Mutating a nanobody against a DUF2147 domain-containing protein

A tryptophan on a loop is the most distinctive residue of this site on the target, a DUF2147 domain-containing protein from a Cytophagales bacterium. A tyrosine and a phenylalanine lie nearby, and neighbouring strands carry many glutamates. The binder is a nanobody of 112 residues.

Target sequence: MKSLLIILGLTLIGQSALAQQTGSIEGKWRDNEKNAVVLIYKQDGKYYGKLVAADDPKKNAHIQQNTIIVLDAFEWEEDDEYCCGTLYQPEEDRRLDGSLELLDNNTLEVTGYWGWFSGSRDWTRIKD

Starting binder: EVQLVESGGGLVQAGGSLRLSCVASGITSGLLSMAWYRQPPGNERDWVATIRLDRTRYADSVKGRFTVSRDNAKNTLYLQMNSLEPEDTATYYCWDRIRKIWGQGTLVTVSS

Predicted complex (target, then binder):
């Protein structure tokens, strides 16, 4: 048992002792505005999102040939909030500082910041 | 270059109040996404409160006693701490969640 070392993987511990597990966002999400699918995954303690599908066949072909990261290096902070990452909007070739909030098990609010302004949209979880 | 400087810490009796300030300098936009953290002596840095746009969030241990706010005209983030308890003893840090910058910290000591 490496539970002193293994905070994760199989964990069984009280939730305050597992605070870093709160608000998981891993999995597939639909960007409802762009009708695209993003796979969110965790790597080296940070969260990333890559495009895996889109409604346009040319975009789909491009996605299959290239790795397009649209959520870059987000960090879980506390509760259902994630901070400190970058949003990439490939159509506009634009990068924004961002935050994520899991509003419920199936709804992720994605917020971008620029200057004094911000904008948000909701993504819907895609069940396997 | 953006810098964050906390102030307002000190020694206070249990049940007392303190107001911490975090002044941001060198910033060209508002304090849209900010947090307070604290590091008790010999422990890890713990989340205290977040203010993002018009939303606030608090750790359960401080909910109802602490209030985070900001004054964008002064580029200042505040933490009002009421009903202080000895376990609130810590160095308090402000954190800019967009620019990924920590302040230097201000020590709060709550005596029983």
């Amino acid at each position: 048992m490496k539970s002193l070392l293994i905070i994760l993987g199989l964990t069984l511990i009280g939730q305050s002792a597992l605070a870093q597990q709160t608000g998981s966002i891993e999995g597939k999400w639909r960007d409802n505005e762009k009708n695209a699918v993003v796979l969110i995954y965790k790597q080296d303690g940070k969260y990333y999102g890559k495009l895996v599908a889109a409604d346009d066949p040319k975009k789909n072909a491009h996605i299959q040939q290239n790795t397009i990261i649209v959520l870059d290096a987000f960090e879980w902070e506390e509760d259902d909030e994630y901070c400190c990452g970058t949003l990439y909007q490939p159509e506009e070739d634009r990068r924004l500082d961002g935050s994520l909030e899991l509003l419920d098990n199936n709804t992720l609010e994605v917020t971008g910041y620029w200057g004094w302004f911000s904008g948000s949209r909701d993504w819907t979880r895609i069940k396997d | 270059e953006v810098q964050l400087v906390e102030s307002g810490g000190g020694l206070v009796q249990a049940g007392g109040s303190l107001r911490l300030s975090c002044v941001a300098s060198g910033i060209t936009s508002g304090l849209l996404s900010m947090a307070w953290y604290r590091q008790p002596p010999g422990n890890e840095r713990d989340w205290v409160a977040t203010i993002r746009l018009d939303r606030t969030r608090y750790a359960d241990s401080v909910k109802g006693r602490f209030t985070v706010s900001r004054d964008n005209a002064k580029n200042t983030l505040y933490l009002q701490m009421n009903s202080l308890e000895p376990e609130d003893t810590a160095t308090y840090y402000c954190w800019d969640r967009i620019r990924k910058i920590w302040g230097q910290g201000t020590l709060v000591t709550v005596s029983s």

All structures and changes in binding described here come from computer prediction, not from laboratory measurement. Residues are numbered sequentially along each chain, not by an antibody scheme, and CDR1, CDR2 and CDR3 are the binder's variable loops.

At the start, the binder's Arg52, Arg55, Arg57 and Arg97 form salt bridges with target glutamates, while its Leu32, Leu53 and Ile98 lie against the target's Tyr113. Each variant is made from the running best, initially the starting binder.

1. Q: Is the Leu53Ala+Arg57Lys variant predicted to bind the target more tightly than the running best? A: Yes, it is predicted to bind more tightly. In CDR2, Leu53 lies against the target's Tyr113 and Ser118, whereas the smaller Ala53 only grazes Ser118. Lys57 keeps the arginine's salt bridge to target Glu101 and still rests against Glu81, but trades the bridge with Glu81 for bridges with Asp79 and Asp80. The binder's Ser33 also gains contact with target Tyr113, including a hydrogen bond. Either mutation could be responsible, and both are carried forward.

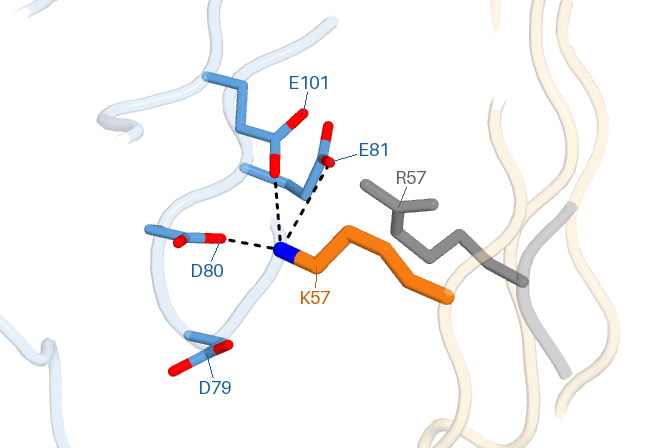
Arg57Lys beside the target's Asp79, Asp80, Glu81 and Glu101, with the old side chain in gray, the new one in orange and target residues in blue. Only one of the repeated predictions is pictured each time, with dashes for its possible hydrogen bonds; the discussion ignores those that don't recur across predictions.

2. Q: After Ser33Arg+Arg52Lys, how well is this binder expected to bind? A: Much less well than before, and the prediction gives no reliable binding arrangement. In the running best, Ser33 of CDR1 hydrogen-bonds to target Tyr113. Arg52 of CDR2 forms salt bridges with the target's Glu81, Glu101 and Glu109 and a hydrogen bond with Thr111. Lysine keeps the charge at 52, while arginine adds considerable bulk at 33, but their effects cannot be separated here. Neither is kept.

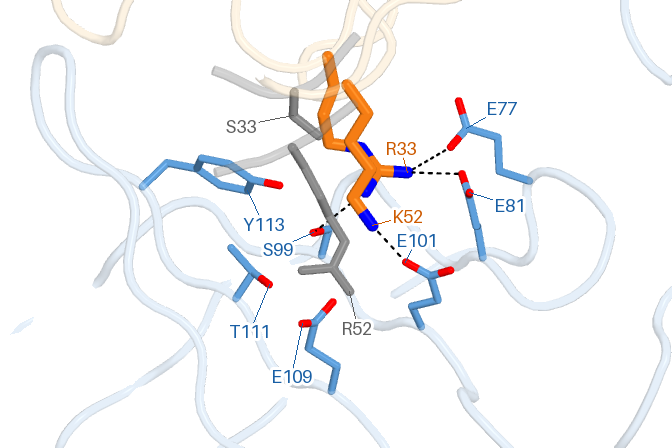
Ser33Arg+Arg52Lys with target residues including Glu81, Glu101, Glu109 and Tyr113.

3. Q: Where does the Leu32His variant stand relative to the running best in predicted binding? A: Far behind it, with no trustworthy model of the complex. Leu32 in CDR1 nestles against the target's Tyr113, Trp116 and Phe117. A flat, polar histidine probably suits this aromatic cluster less well than a hydrophobic leucine does. Leu32 stays.

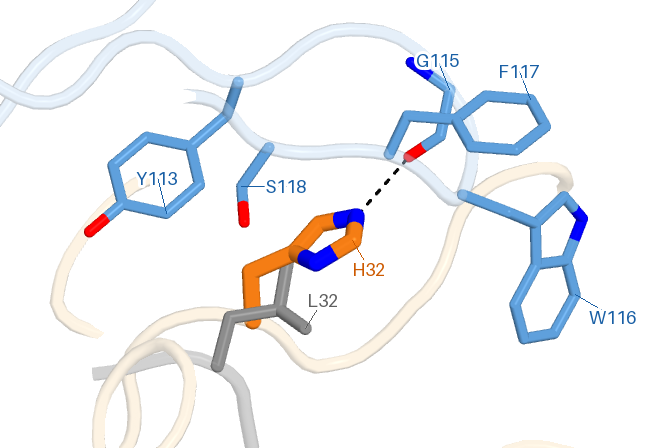
Leu32His near the target's Tyr113, Trp116 and Phe117.

4. Q: Where does the Arg52His variant land relative to the running best? A: Far below it in predicted binding, and its placement on the target is uncertain. Arg52 reaches from CDR2 to the target's Glu81, Glu101, Glu109 and Thr111. Histidine is shorter and mostly uncharged at neutral pH, so it likely lacks both the reach and the charge for this acidic patch. The mutation is dropped.

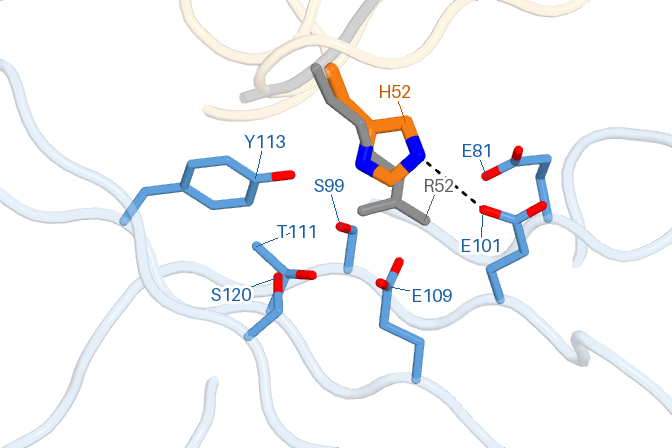
Arg52His with the target's Glu81, Glu101, Glu109 and Thr111.

5. Q: Does the Gly30Leu variant bind more tightly than the running best in the prediction? A: No; predicted binding is weaker. Gly30 in CDR1 only brushes the target's Gly115 and Trp116, and leucine makes fuller contact with both. However, the binder's Thr28 loses a backbone hydrogen bond with Trp116, and its Ser29 loses contact with Gly115. A new salt bridge from binder Lys100 to target Glu75 does not compensate. The added side chain seems to disturb the fit of CDR1, so glycine stays.

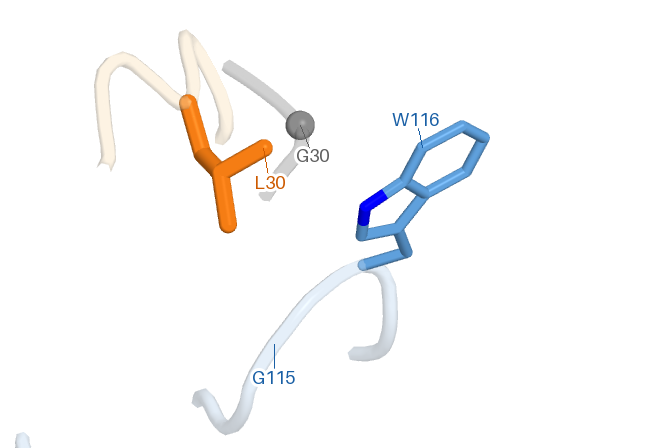
Gly30Leu beside the target's Gly115 and Trp116.

6. Q: With Ser29Glu+Ser33Gly, how well is the binder predicted to bind? A: Less well than before. In CDR1, Glu29 rests against target Gly115 just as serine does. Gly33, however, has no consistent contact with the target, giving up the serine's hydrogen bond and packing with Tyr113. The binder's framework Tyr37 also loses its hydrogen bond to target Glu77. These losses may explain the result, though added negative charge facing an acidic target could contribute. Both mutations are discarded.

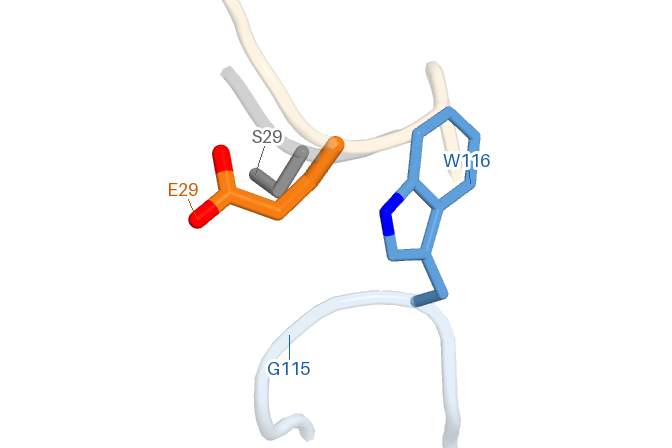
Ser29Glu next to the target's Gly115 and Trp116.

7. Q: How does the Ser33Thr variant compare with the running best in modelled binding? A: It falls far behind, and no dependable complex emerges. Threonine retains the hydroxyl group with which Ser33 bonds to target Tyr113, adding only a methyl group. So large an effect suggests that this CDR1 position has little room for a branched side chain, although no clash can be confirmed. Ser33 stays.

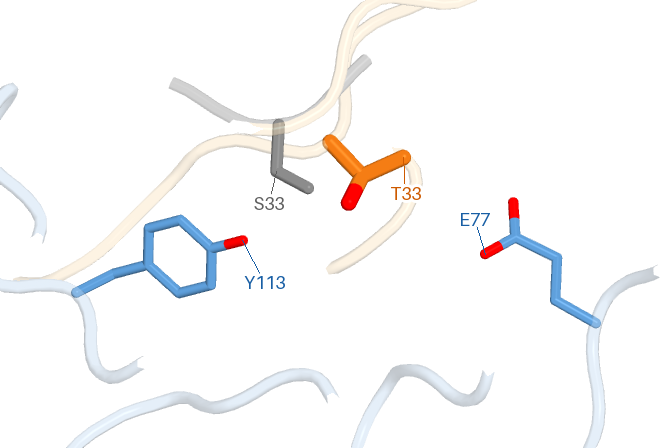
Ser33Thr with the target's Glu77 and Tyr113.

8. Q: Where does the prediction place the Lys57Ala variant relative to the running best? A: Below it. Lys57 in CDR2 forms salt bridges with the target's Asp79, Asp80 and Glu101 and lies along Glu81. Alanine loses those bridges and makes only faint contact with Glu81, while the binder's Arg52 loses its hydrogen bond to target Thr111. A long, positive side chain appears useful among these acids, and Lys57 is retained.

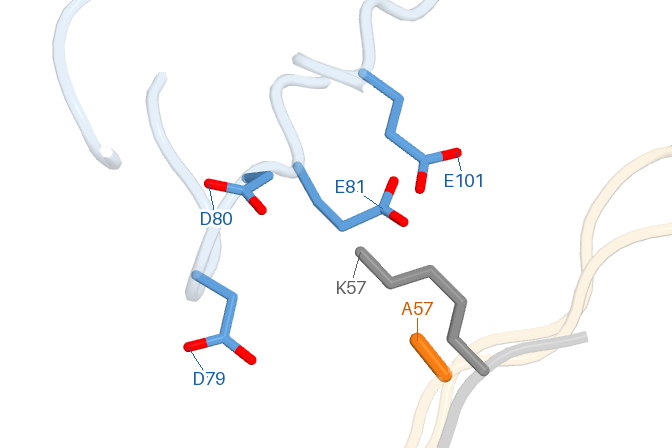
Lys57Ala near the target's Asp79, Asp80, Glu81 and Glu101.

9. Q: Is the Arg55Trp variant expected to bind more tightly than the running best? A: No; predicted binding is much weaker, with no convincing fit to the target. Arg55 in CDR2 pairs with the target's Glu101 and Glu109. Tryptophan cannot form these salt bridges, and its bulky, neutral ring is presumably a poor partner for the carboxylates. It is not kept.

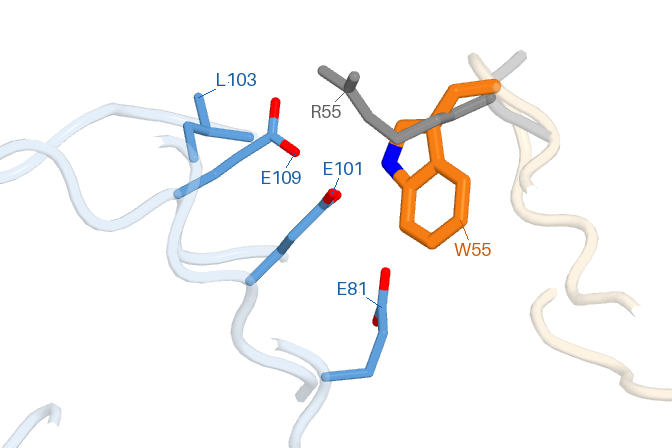
Arg55Trp laid onto the earlier design's pose, with the target's Glu81, Glu101, Leu103 and Glu109.

10. Q: After Arg97His, how well does this binder bind in the model? A: Better than before, by the prediction. Arg97 in CDR3 forms salt bridges with the target's Glu77 and Glu81 and touches Cys83. His97 gives up the bridges but hydrogen-bonds to Glu77 and sits against Glu77, Cys83 and Cys84. The binder's Trp47 gains packing and its Thr50 a hydrogen bond with Glu77, and its Gly30 forms a backbone-to-backbone hydrogen bond with target Gly115. Meanwhile, binder Thr28 and Ser33 lose their hydrogen bonds to Trp116 and Tyr113, and Arg52 loses its bridge to Glu101. The compact ring may let the binder settle more favorably around Glu77. His97 is carried forward.

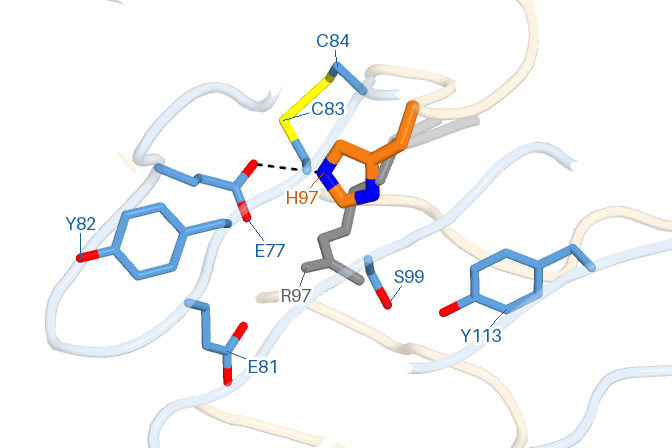
Arg97His among the target's Glu77, Glu81, Cys83 and Cys84.

11. Q: Where does the Ser29Ile+Leu32Gly variant stand against the running best in expected binding? A: Far behind, and the model cannot place it with confidence. In CDR1, Ser29 touches target Gly115, and Leu32 meets Tyr113, Trp116 and Phe117. Removing the leucine side chain plausibly leaves a gap beside these rings, consistent with the loss predicted for Leu32His, but Ile29 may share the blame. Neither mutation is kept.

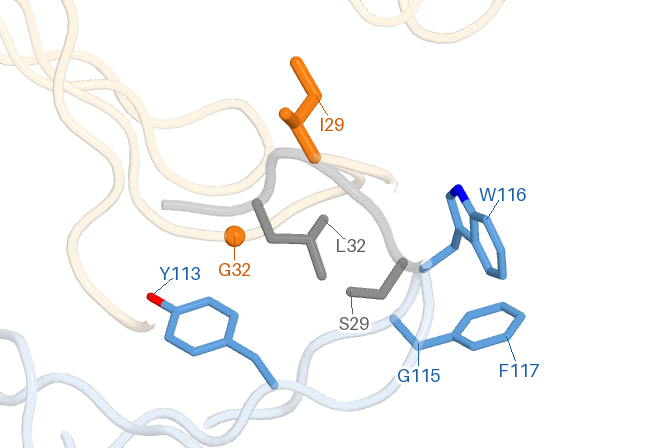
Ser29Ile+Leu32Gly laid onto the earlier design's pose, with the target's Tyr113, Gly115, Trp116 and Phe117.

12. Q: Where does the Arg52Glu+Ile98Asn variant land relative to the running best? A: Far below it in predicted binding, without a credible bound structure. Arg52 in CDR2 now pairs with the target's Glu77 and Glu81 and touches Ser99, so a glutamate there would likely be repelled. Ile98 in CDR3 lies against target Asp97 and Tyr113, and asparagine offers less hydrophobic surface. Either change could be costly, and both are dropped.

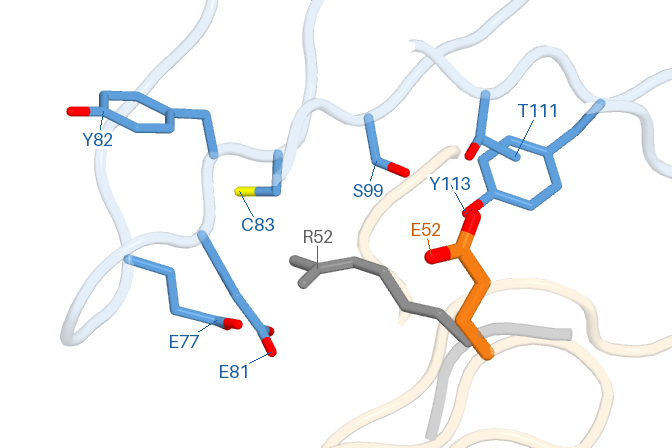
Arg52Glu laid onto the earlier design's pose, near the target's Glu77, Glu81 and Ser99.

13. Q: Is the Ser33Arg variant predicted to bind more tightly than the running best? A: No; it is predicted to bind far more weakly, and its position on the target is unresolved. By now, Ser33 in CDR1 rests against target Tyr113 without a hydrogen bond. As with threonine, crowding is a reasonable inference, despite the acids nearby. This mutation alone could also account for the outcome of variant 2. Serine stays.

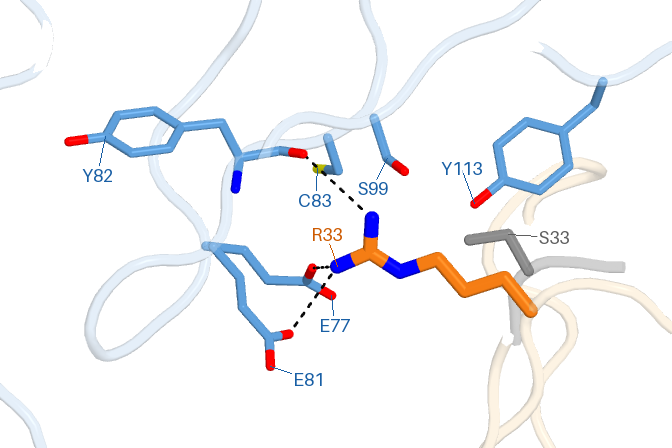
Ser33Arg with the target's Glu77, Glu81 and Tyr113.

14. Q: After Arg55Lys, how well is the binder expected to bind? A: Better than before. Lys55 in CDR2 keeps the arginine's salt bridges with the target's Glu101 and Glu109. The visible change is at the binder's Arg52, which loses its bridge to target Glu77, regains one to Glu101 and hydrogen-bonds to Ser99. The slimmer lysine may preserve the needed charge while giving its neighbour room. Lys55 is carried forward.

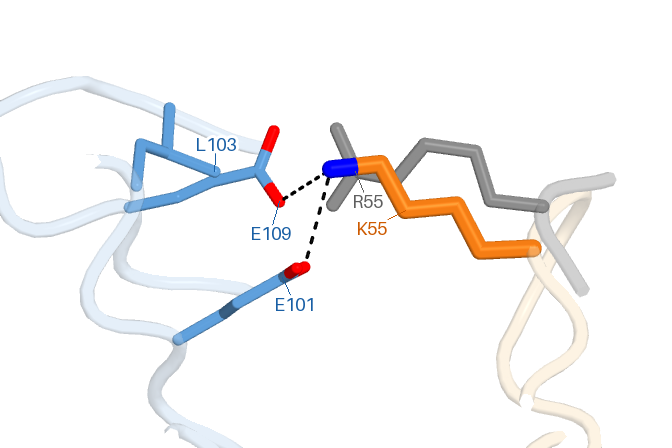
Arg55Lys beside the target's Glu101, Leu103 and Glu109.

15. Q: Where does the Thr50Asn+Arg52Lys variant stand relative to the running best in predicted binding? A: Ahead of it. In CDR2, Asn50 hydrogen-bonds to target Glu77, as threonine does. Lys52 keeps the salt bridge to target Glu81 but loses the one to Glu101. It touches Ser99 without the arginine's hydrogen bond, and instead bonds to the backbone of Tyr82. That backbone contact may help, but this variant cannot divide the credit. Both mutations are kept.

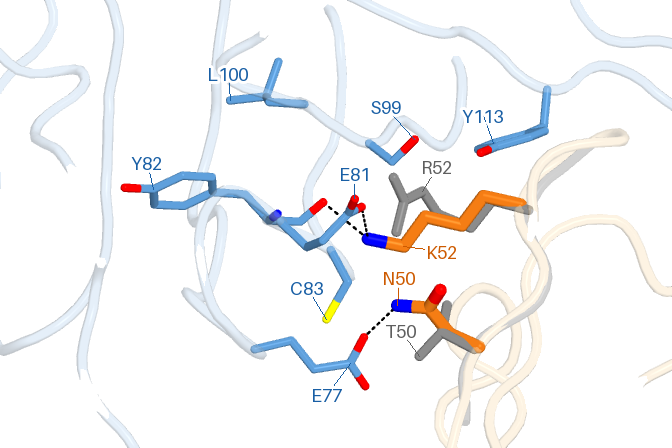
Thr50Asn+Arg52Lys with the target's Glu77, Glu81, Tyr82 and Ser99.

16. Q: Where does the Asn50Gln variant land relative to the running best in the prediction? A: Above it. Asn50 in CDR2 hydrogen-bonds to target Glu77, whereas Gln50, longer by a methylene group, bonds to Glu81 and lies against it. The extra reach probably gives the amide a better-fitting partner, while the binder's Tyr37 and His97 still serve Glu77. Gln50 is carried forward.

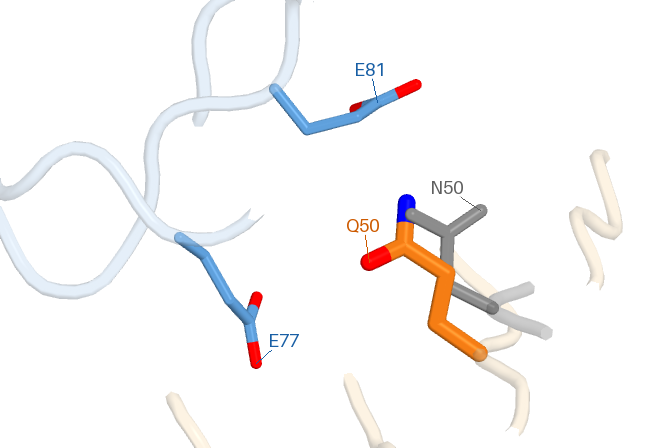
Asn50Gln with the target's Glu77 and Glu81.

17. Q: Is the Lys52Arg variant modelled to bind more tightly than the running best? A: No; modelled binding is weaker. Arginine at this CDR2 position keeps the bridge to target Glu81, adds bridges to Glu101 and Glu109 and hydrogen-bonds to Ser99, but loses the lysine's bond to the Tyr82 backbone. The added contacts do not explain the decline. Perhaps the backbone bond is worth more, given that binder Lys55 already pairs with Glu101 and Glu109. Lys52 stays.

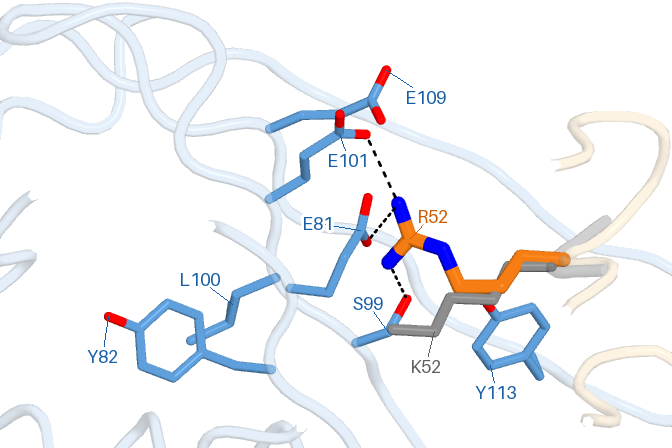
Lys52Arg among the target's Glu81, Tyr82, Ser99, Glu101 and Glu109.

The best design overall is variant 16, which carries Thr50Gln+Arg52Lys+Leu53Ala+Arg55Lys+Arg57Lys+Arg97His. It is predicted to bind far better than the starting binder, and its interface is modelled with confidence.

Final binder: EVQLVESGGGLVQAGGSLRLSCVASGITSGLLSMAWYRQPPGNERDWVAQIKADKTKYADSVKGRFTVSRDNAKNTLYLQMNSLEPEDTATYYCWDHIRKIWGQGTLVTVSS

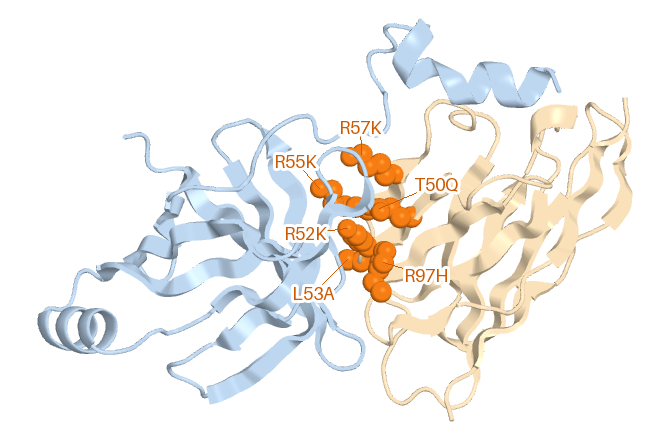
The whole final complex, with the target in pale blue, the binder in pale orange and side chains that differ from the start as orange spheres.

What does this target want from a binder? On its acidic strands, the predictions favor long, positive side chains in CDR2: Lys52 for the target's Glu81 and Tyr82 backbone, Lys55 for Glu101 and Glu109, and Lys57 for Glu81. Lysine outperforms arginine in direct comparisons at 52 and 55, while Lys57 and Ala53 are supported only as a pair over the original residues. Neutral hydrogen-bonding side chains complete this region, with binder Gln50 meeting Glu81 and His97 meeting Glu77 beside Cys83 and Cys84.

At the target's Tyr113, Trp116 and Phe117, the predictions favor a hydrophobic Leu32 flanked by the small Gly30 and Ser33. The binder's Tyr37, Trp47, Ile98 and Lys100 also contact the target, though none is tested alone. The predictions argue against added bulk at 30 or 33, replacing Leu32 with a polar ring, and removing the positive charge at 52, 55 or 57. They also caution against choosing a side chain simply because it makes more salt bridges.